Side-chain replacements in a nanobody against a bacterial SnoaL-like domain-containing protein

The surface covered by the nanobody on this bacterial SnoaL-like domain-containing protein included a loop with two acidic residues followed by glycine, leucine and two prolines. Nearby helices and strands added both hydrophobic and charged side chains.

Target sequence: MTATELVQAYYDAFNAGDMPAFLALLSEDVVHDINQGDRQMGKAAFAAFMDKMNRCYKERLSDIVVMQSADGSRAAAEFVVHGQYLANDEGLPPAQGQTYVLPAGAFFHIHCGKIARVTNYYNLNDWVEQVC

Starting nanobody sequence: EVQLVESGGGLVQPGGSLRLSCTTSTSLSNLLSVGWYRQAPGKQRELVASIFLGGRIYYADSMKGRFTISRDNARNTVFLEMNNLTTEDTAVYYCNARDKGDGFSSESYWGQGTQVTVSS

Predicted structure:
Amino acid sequence: MTATELVQAYYDAFNAGDMPAFLALLSEDVVHDINQGDRQMGKAAFAAFMDKMNRCYKERLSDIVVMQSADGSRAAAEFVVHGQYLANDEGLPPAQGQTYVLPAGAFFHIHCGKIARVTNYYNLNDWVEQVC
Amino acid sequence: EVQLVESGGGLVQPGGSLRLSCTTSTSLSNLLSVGWYRQAPGKQRELVASIFLGGRIYYADSMKGRFTISRDNARNTVFLEMNNLTTEDTAVYYCNARDKGDGFSSESYWGQGTQVTVSS
């Protein structure tokens, strides 16, 4: 698979809610750079992050465009997150099904046919204004 | 990793006022939110008021007009001014802070709580 095909498969699995397929695209030592947050190491940490997110939110990604470096070691994507706040998350107002729309981007490192790093970006304050 | 210390609770008569304080171990600018929850006997903990990243303030509908949240960034302190108290406001009041993290997976921290009792 090209880097572009691999990242597209990653987003297809995300949108399908297929966590086994999603995690299978990651290396065991995958680096997860969380938007405005900590760097997490390893597939288990990434899976735990996804579990926390999925308890309170439902997200679908649209308008996905994937790009790659000439040597295929790096990729980038831009997309739009369509989300809904469905269950109470501590520190936020009560969940009432608030919807949000976030332009977002990500950068990837590809190694040995796997995603070795995902670095995500979106405007955190924009998200706060929409869910609060 | 974020420590929170509440103070200012006590016994007050109906119609009275109290001011709660919460001091955090970190700069308030490091937080996604900081504010107050309460838990009355036999009830679930509920959000009372919070200040969010960017300065946005939330009040629960039942507290609007009676409660005011404010902050002193230099002292890492958040206040809840409670006016026109009724027996329905009797609860343990907890300070809650949520670090910035990524918003979705950020950690939430609790203080020990301070008792507010409204009775004649």

All structures and binding effects were computed, and none was tested by experiment. Residues are numbered sequentially along each chain, not by an antibody scheme. Each trial modified the best design so far, the incumbent, and was compared with it.

Trial 1 made the replacement S108Y in CDR3, where the serine lay against target E90 and hydrogen-bonded to it. The variant was predicted to bind far more weakly, and the starting design was retained. No reliable pose emerged, but a plausible inference was that the ring did not fit so close to the acidic loop.

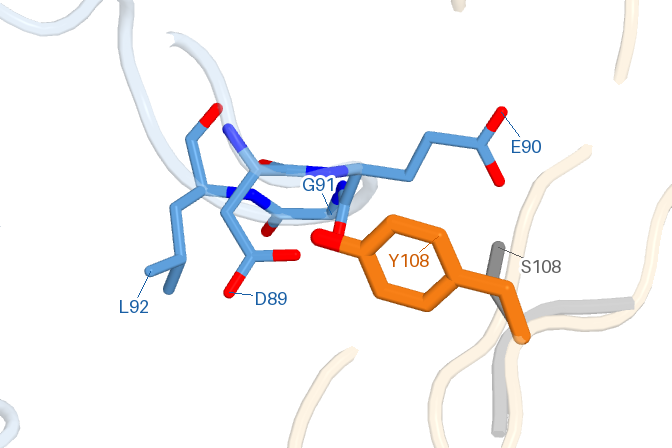
S108Y is overlaid on the earlier design's pose near target D89 to L92, with the old side chain gray, the new one orange and target residues blue. Only one of the repeated predictions is pictured each time, with dashes for its possible hydrogen bonds; the text counts only contacts that most of the models share.

Trial 2 combined D99P and F104P in CDR3. Binder D99 had no stable contact, whereas F104 rested against target M53, Y57, Y100, Y122 and W127. The pair was predicted to bind more tightly and was carried forward. P99 made no regular contact, P104 only grazed target Q40 and A48, and binder Y37 lost its packing against target G91. The contacts did not explain the gain. Proline may have stiffened the loop, though neither replacement could be credited alone.

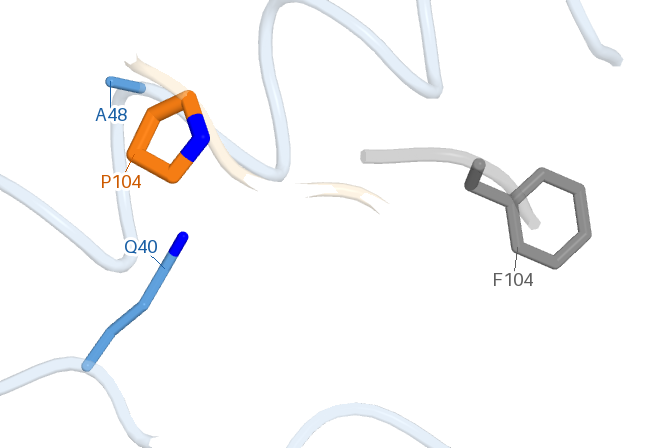
F104P is shown near target Q40 and A48, with the old binder overlaid on the new pose.

Trial 3 introduced S105G at a CDR3 serine that had no persistent contact in the incumbent. Predicted to bind more tightly, this variant became the incumbent. The pose shifted, and the glycine backbone hydrogen-bonded to target D89. Binder Y37 and R98 gained packing along target E90 to L92, while packing against target L124 and V128 was lost. Glycine probably permitted a backbone shape suited to the acidic loop.

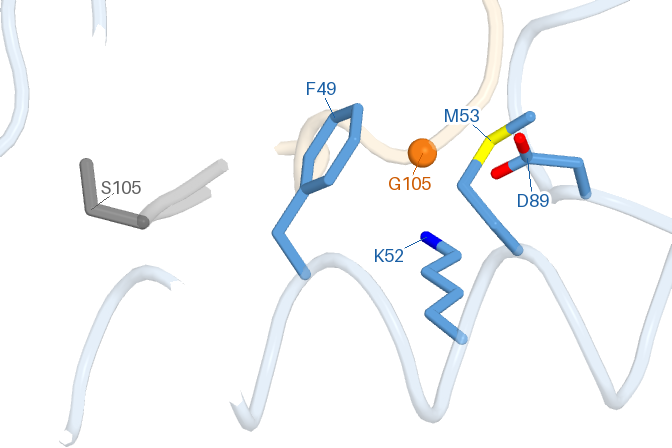
S105G is shown with target F49, K52, M53 and D89, with the old binder overlaid on the new pose.

Trial 4 tested S108G, removing a side chain that now only brushed target E90. Predicted binding was essentially unchanged, so the incumbent stayed. The glycine had no lasting contact, but binder R45 formed a salt bridge with target E90, and binder P104 and Y109 reached target Y122 and D38, respectively. The serine appeared dispensable in this pose, perhaps because other contacts compensated.

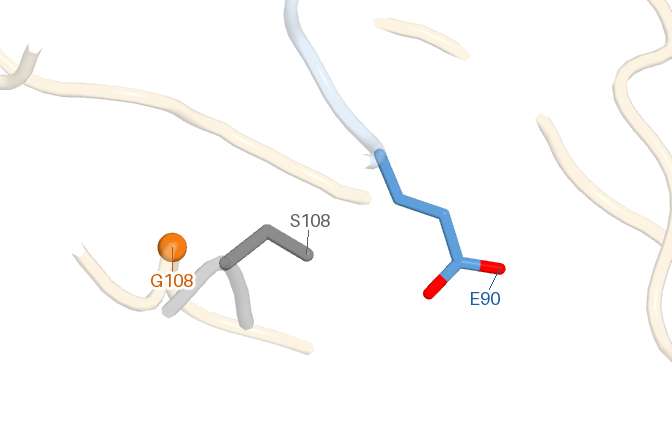
S108G is shown beside target E90.

In trial 5, G105E replaced the glycine whose backbone bonded to target D89. The variant was predicted to bind more weakly and was dropped. The pose moved, the bond disappeared, and the glutamate found no regular partner. As with serine, a side chain here probably disfavored the backbone shape available to glycine.

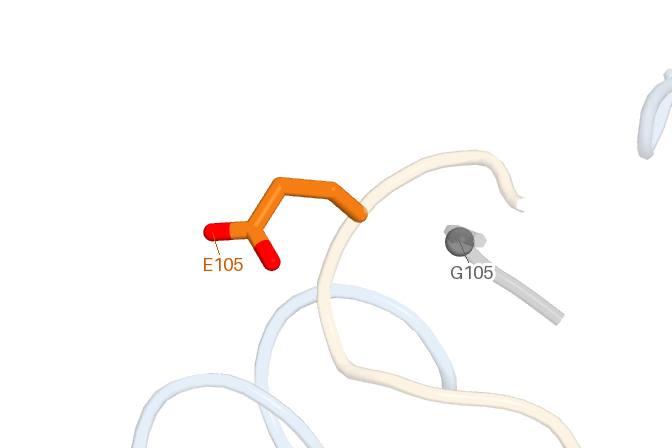
G105E is shown with the old binder overlaid on the new pose and no target residue near enough to draw.

Trial 6 paired F52Y in CDR2 with S108A. The phenylalanine lay against target L92 and P93, and the serine lightly touched target E90. Much weaker binding was predicted, and neither replacement was kept. Y52 retained both partners and added target C132, A108 still grazed target E90, and binder Y58 lost target P93. A hydroxyl may have been costly in this nonpolar patch, but the contacts did not explain so large a loss, and the two replacements were not separated.

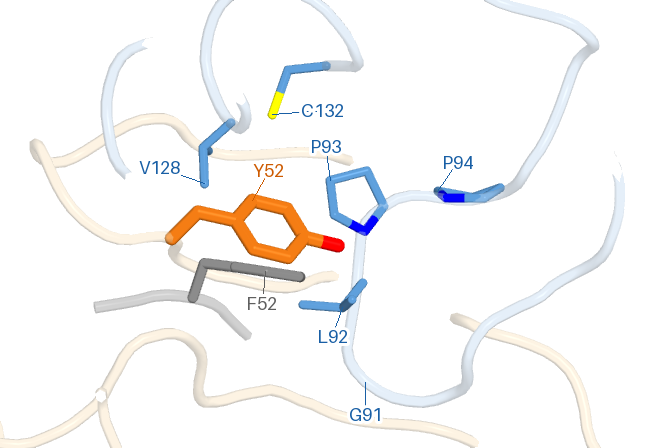
F52Y is shown with target G91 to P94, V128 and C132.

Trial 7 made Y109V at a CDR3 position with no consistent target contact. This design was predicted to bind more weakly and was set aside. Valine likewise had no partner, yet binder Y37, R98 and P104 each lost packing against the acidic loop. The tyrosine may have acted indirectly by supporting the shape of CDR3.

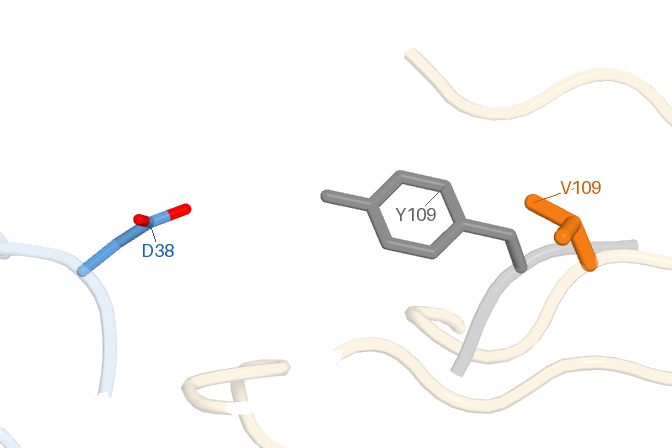
Y109V is shown near target D38.

Trial 8 tested R98A in CDR3. The arginine formed a salt bridge with target D89, bonded to the backbone of E90 and lay against G91 and L92, although it sat near the like charge of target K52. Predicted binding weakened sharply, and the incumbent stood. Alanine kept none of these contacts, which suggested that the long basic side chain anchored the binder to the acidic loop.

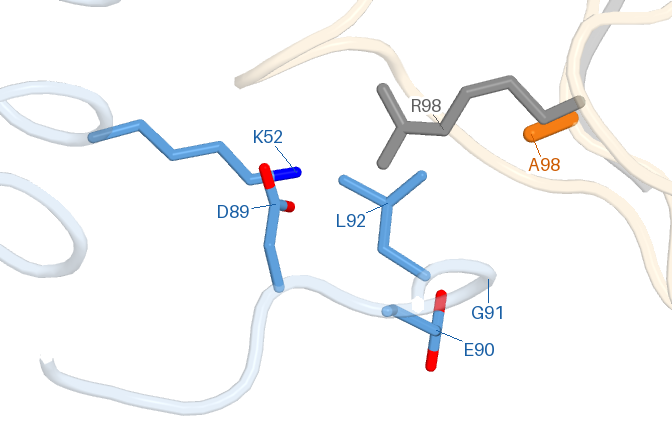
R98A is shown with target K52 and D89 to L92.

Trial 9 made R98K, replacing the same arginine with its contacts along target D89 to L92. The lysine variant was predicted to bind more tightly and became the incumbent. It preserved the salt bridge and backbone hydrogen bond, still near target K52, but gave up the packing. In the shifted pose, binder L32 and L53 reached target L124, and binder F52 reached target C132. Lysine may have kept the charged anchor while allowing a better fit elsewhere.

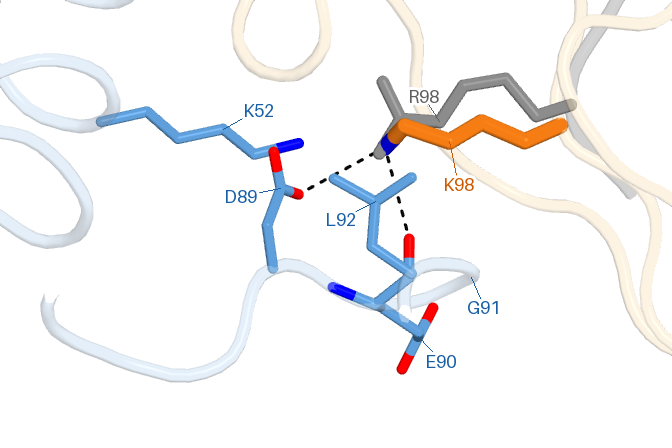
R98K is shown with target K52 and D89 to L92.

Trial 10 introduced S33E in CDR1, where the serine hydrogen-bonded to the backbone of target G91. The variant was predicted to bind far more weakly and was discarded. It could not be placed reliably on the target. Glutamate was probably too long for this close approach, and its charge may have opposed the acidic loop.

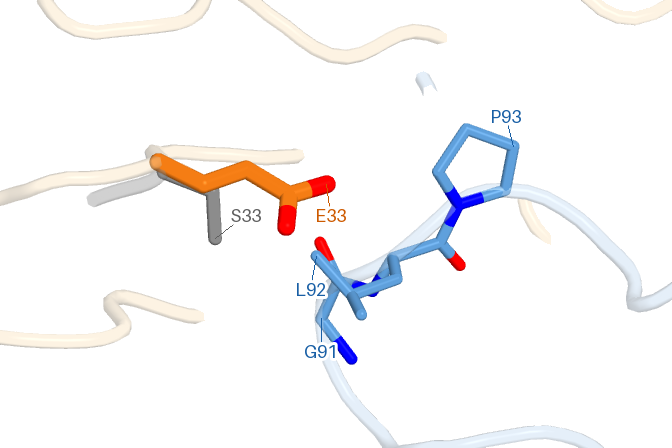
S33E is overlaid on the earlier design's pose near target G91, L92 and P93.

In trial 11, Y58L replaced a CDR2 tyrosine resting on target P93 and P94. Weaker binding was predicted, so tyrosine was retained. Leucine reached only P93, and binder F52 and R56 lost contacts with target C132. A flat aromatic ring probably covered the consecutive prolines better than a branched side chain could.

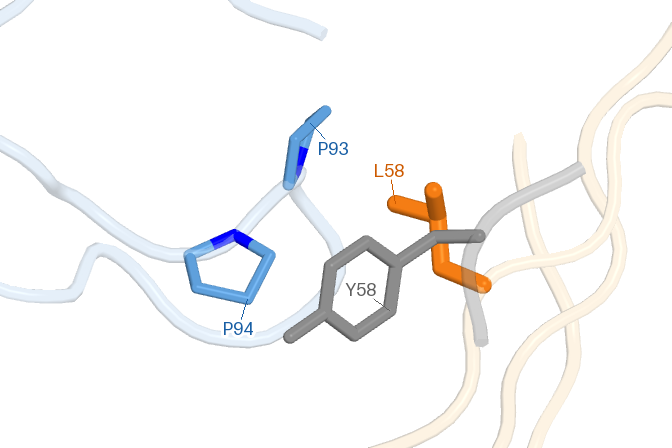
Y58L is shown against target P93 and P94.

Trial 12 made E107P at a CDR3 glutamate that had no stable partner. The variant was predicted to bind more tightly and took over as incumbent. The proline settled against target K52, binder G101 formed a hydrogen bond between its backbone and that of target D38, and binder P104 gained target W127. Binder D102, however, lost packing and approached the like charge of target D38. Proline probably helped through both its own contact and a restrained loop shape.

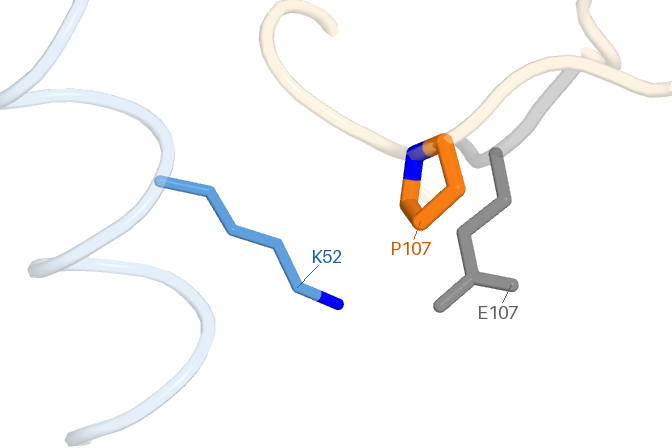
E107P is shown beside target K52.

Trial 13 tested S108R, with the serine once again lying against target E90 and hydrogen-bonded to it. The design was predicted to bind much more weakly and was not kept. No dependable pose was obtained. Although arginine complemented the charge of target E90, its bulk, like that of tyrosine, probably exceeded the available space.

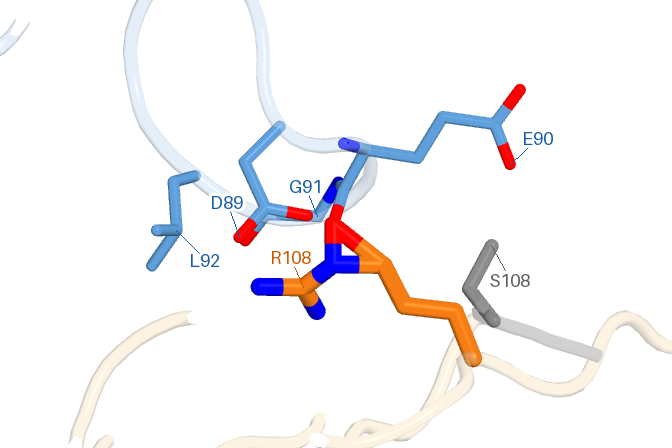
S108R is shown with target D89 to L92.

Trial 14 combined L32Y in CDR1 with P104I. The leucine contacted target L124 and W127, and the proline contacted target M53, Y57 and W127. Binding was predicted to be far weaker, leaving the incumbent in place. The pose shifted, Y32 lay against target L92 instead, and binder Y37 lost its hold on target G91. I104 kept the proline's partners and added packing and a backbone hydrogen bond to target Y122. Either replacement could have displaced the binder enough to outweigh these local gains.

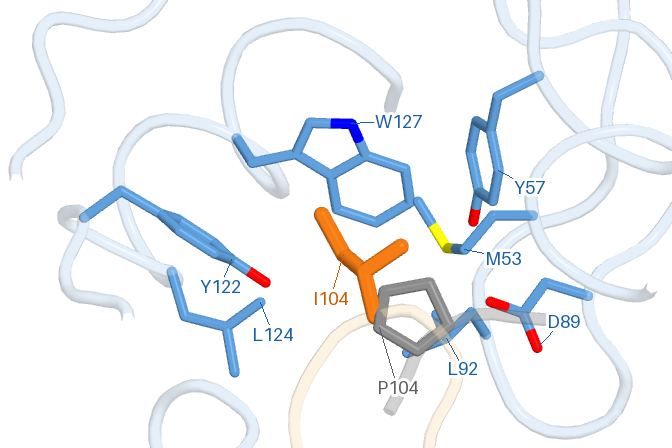
P104I is shown among target residues including M53, Y57, Y122 and W127.

Trial 15 joined Y58D with P107Y, replacing residues that rested on target P93 and K52, respectively. The pair was predicted to bind more weakly and was dropped. In an altered pose, D58 only skimmed target P93 and P94, and Y107 only brushed target Q40. Lost packing at both sites was a likely cause, but their separate shares were unknown.

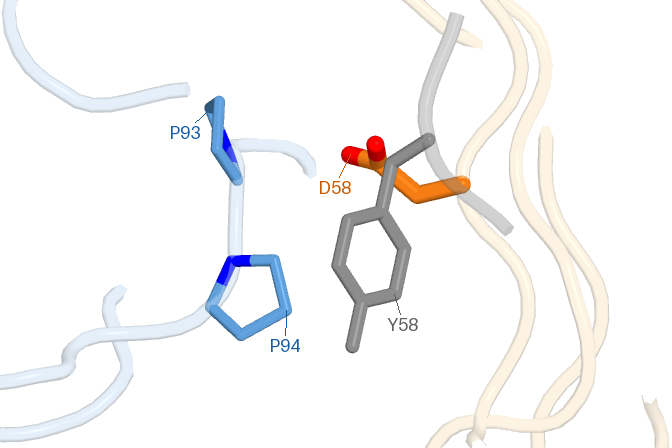
Y58D is shown near target P93 and P94.

Trial 16 made F52L, where the ring contacted target L92, P93, V128 and C132. The variant was predicted to bind about as tightly as the incumbent, which was retained. Leucine kept all these partners except target L92, which binder L32 and K98 picked up. The position appeared to need hydrophobic bulk more than aromatic character.

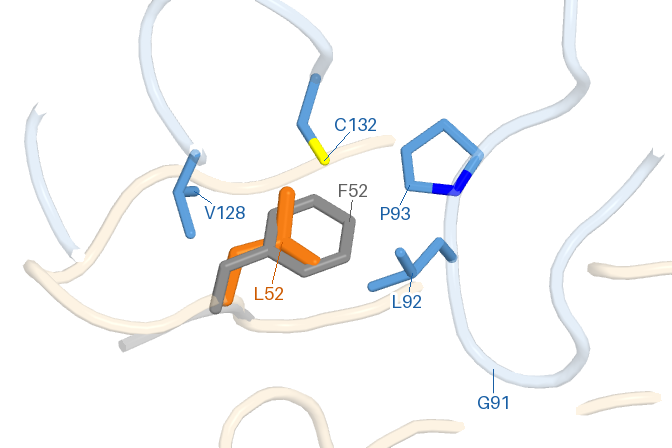
F52L is shown with target G91 to P93, V128 and C132.

Trial 17 combined K98R and P104W. The lysine bonded to target D89 and the E90 backbone, while the proline lay against target M53, Y57 and W127. Much weaker binding was predicted, and both replacements were rejected. Arginine kept the polar contacts, but tryptophan retained only target M53, and the backbone bonds from binder G101 and G105 were lost. The large ring may have distorted CDR3, although arginine had also been less favorable than lysine earlier.

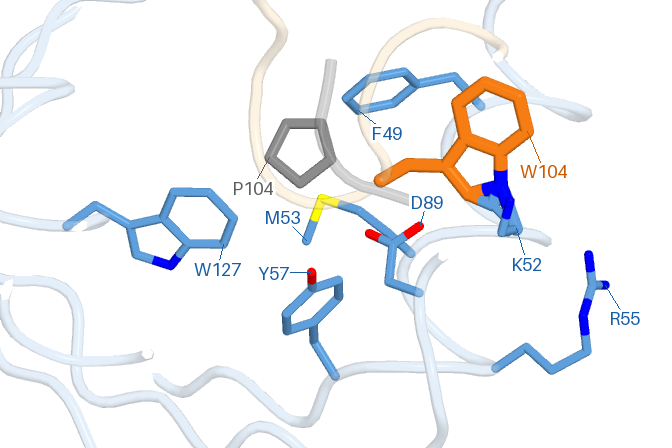
P104W is shown among target residues including F49, M53, Y57 and W127.

Trial 18 introduced S108D at the serine that touched and hydrogen-bonded to target E90. The variant was predicted to bind far more weakly, and serine stayed. Aspartate put a negative charge beside target E90 in place of the bond, and binder F52 lost target V128 and C132. Repulsion between the carboxylates was the likely cause.

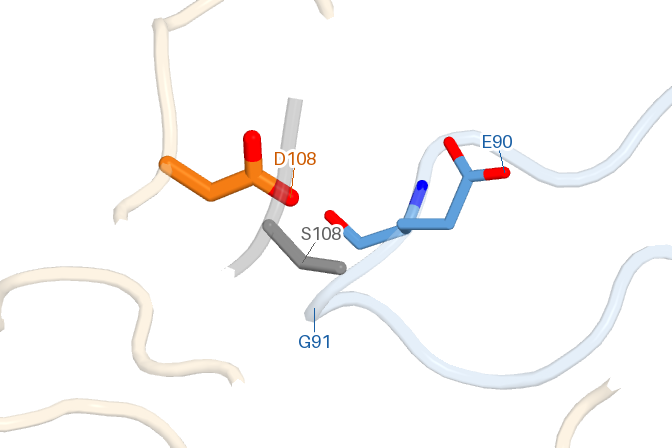
S108D is shown beside target E90 and G91.

The best design overall came from trial 12 and carried R98K, D99P, F104P, S105G and E107P, all in CDR3. It was predicted to bind far more tightly than the starting nanobody, and its interface was modeled with confidence.

Final nanobody sequence: EVQLVESGGGLVQPGGSLRLSCTTSTSLSNLLSVGWYRQAPGKQRELVASIFLGGRIYYADSMKGRFTISRDNARNTVFLEMNNLTTEDTAVYYCNAKPKGDGPGSPSYWGQGTQVTVSS

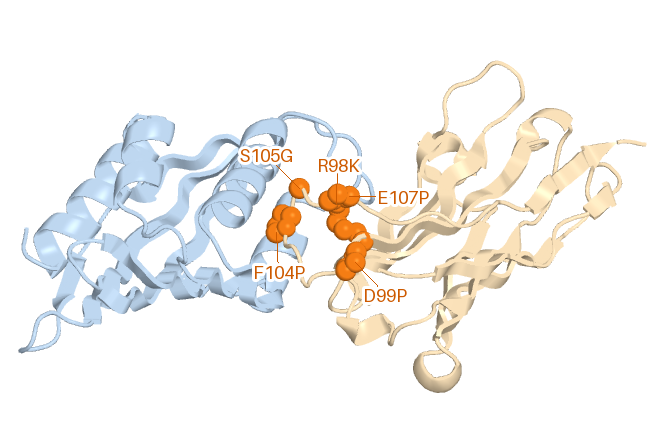
The final complex is shown with the target pale blue, the binder pale orange and side chains that differ from the start as orange spheres.

Taken together, the predictions favored a binder fitted closely to the target loop from D89 to P94. Binder position 98 needed a positive charge for target D89, with lysine preferred to arginine. Serine suited binder positions 33 and 108, and glycine was tolerated at 108. A nonpolar phenylalanine or leucine served at binder position 52, and tyrosine was preferred at 58, beside the target prolines. Binder Y37 and W110 also bonded to this loop, and binder R56 paired with target E129, although none of the three was varied.

Around that loop, the favored design held binder L32 against target L124 and W127 and used compact CDR3 residues: glycine at 105, proline at 107, and prolines at 99 and 104, which were introduced only as a pair. The predictions argued against bulk or charge at binder position 108, glutamate at 33 or 105, alanine at 98, and smaller aliphatic residues in place of the tyrosines at 58 and 109. Tyrosine at 32, 52 or 107 and larger side chains at 104 were also disfavored, but only on the evidence of paired replacements.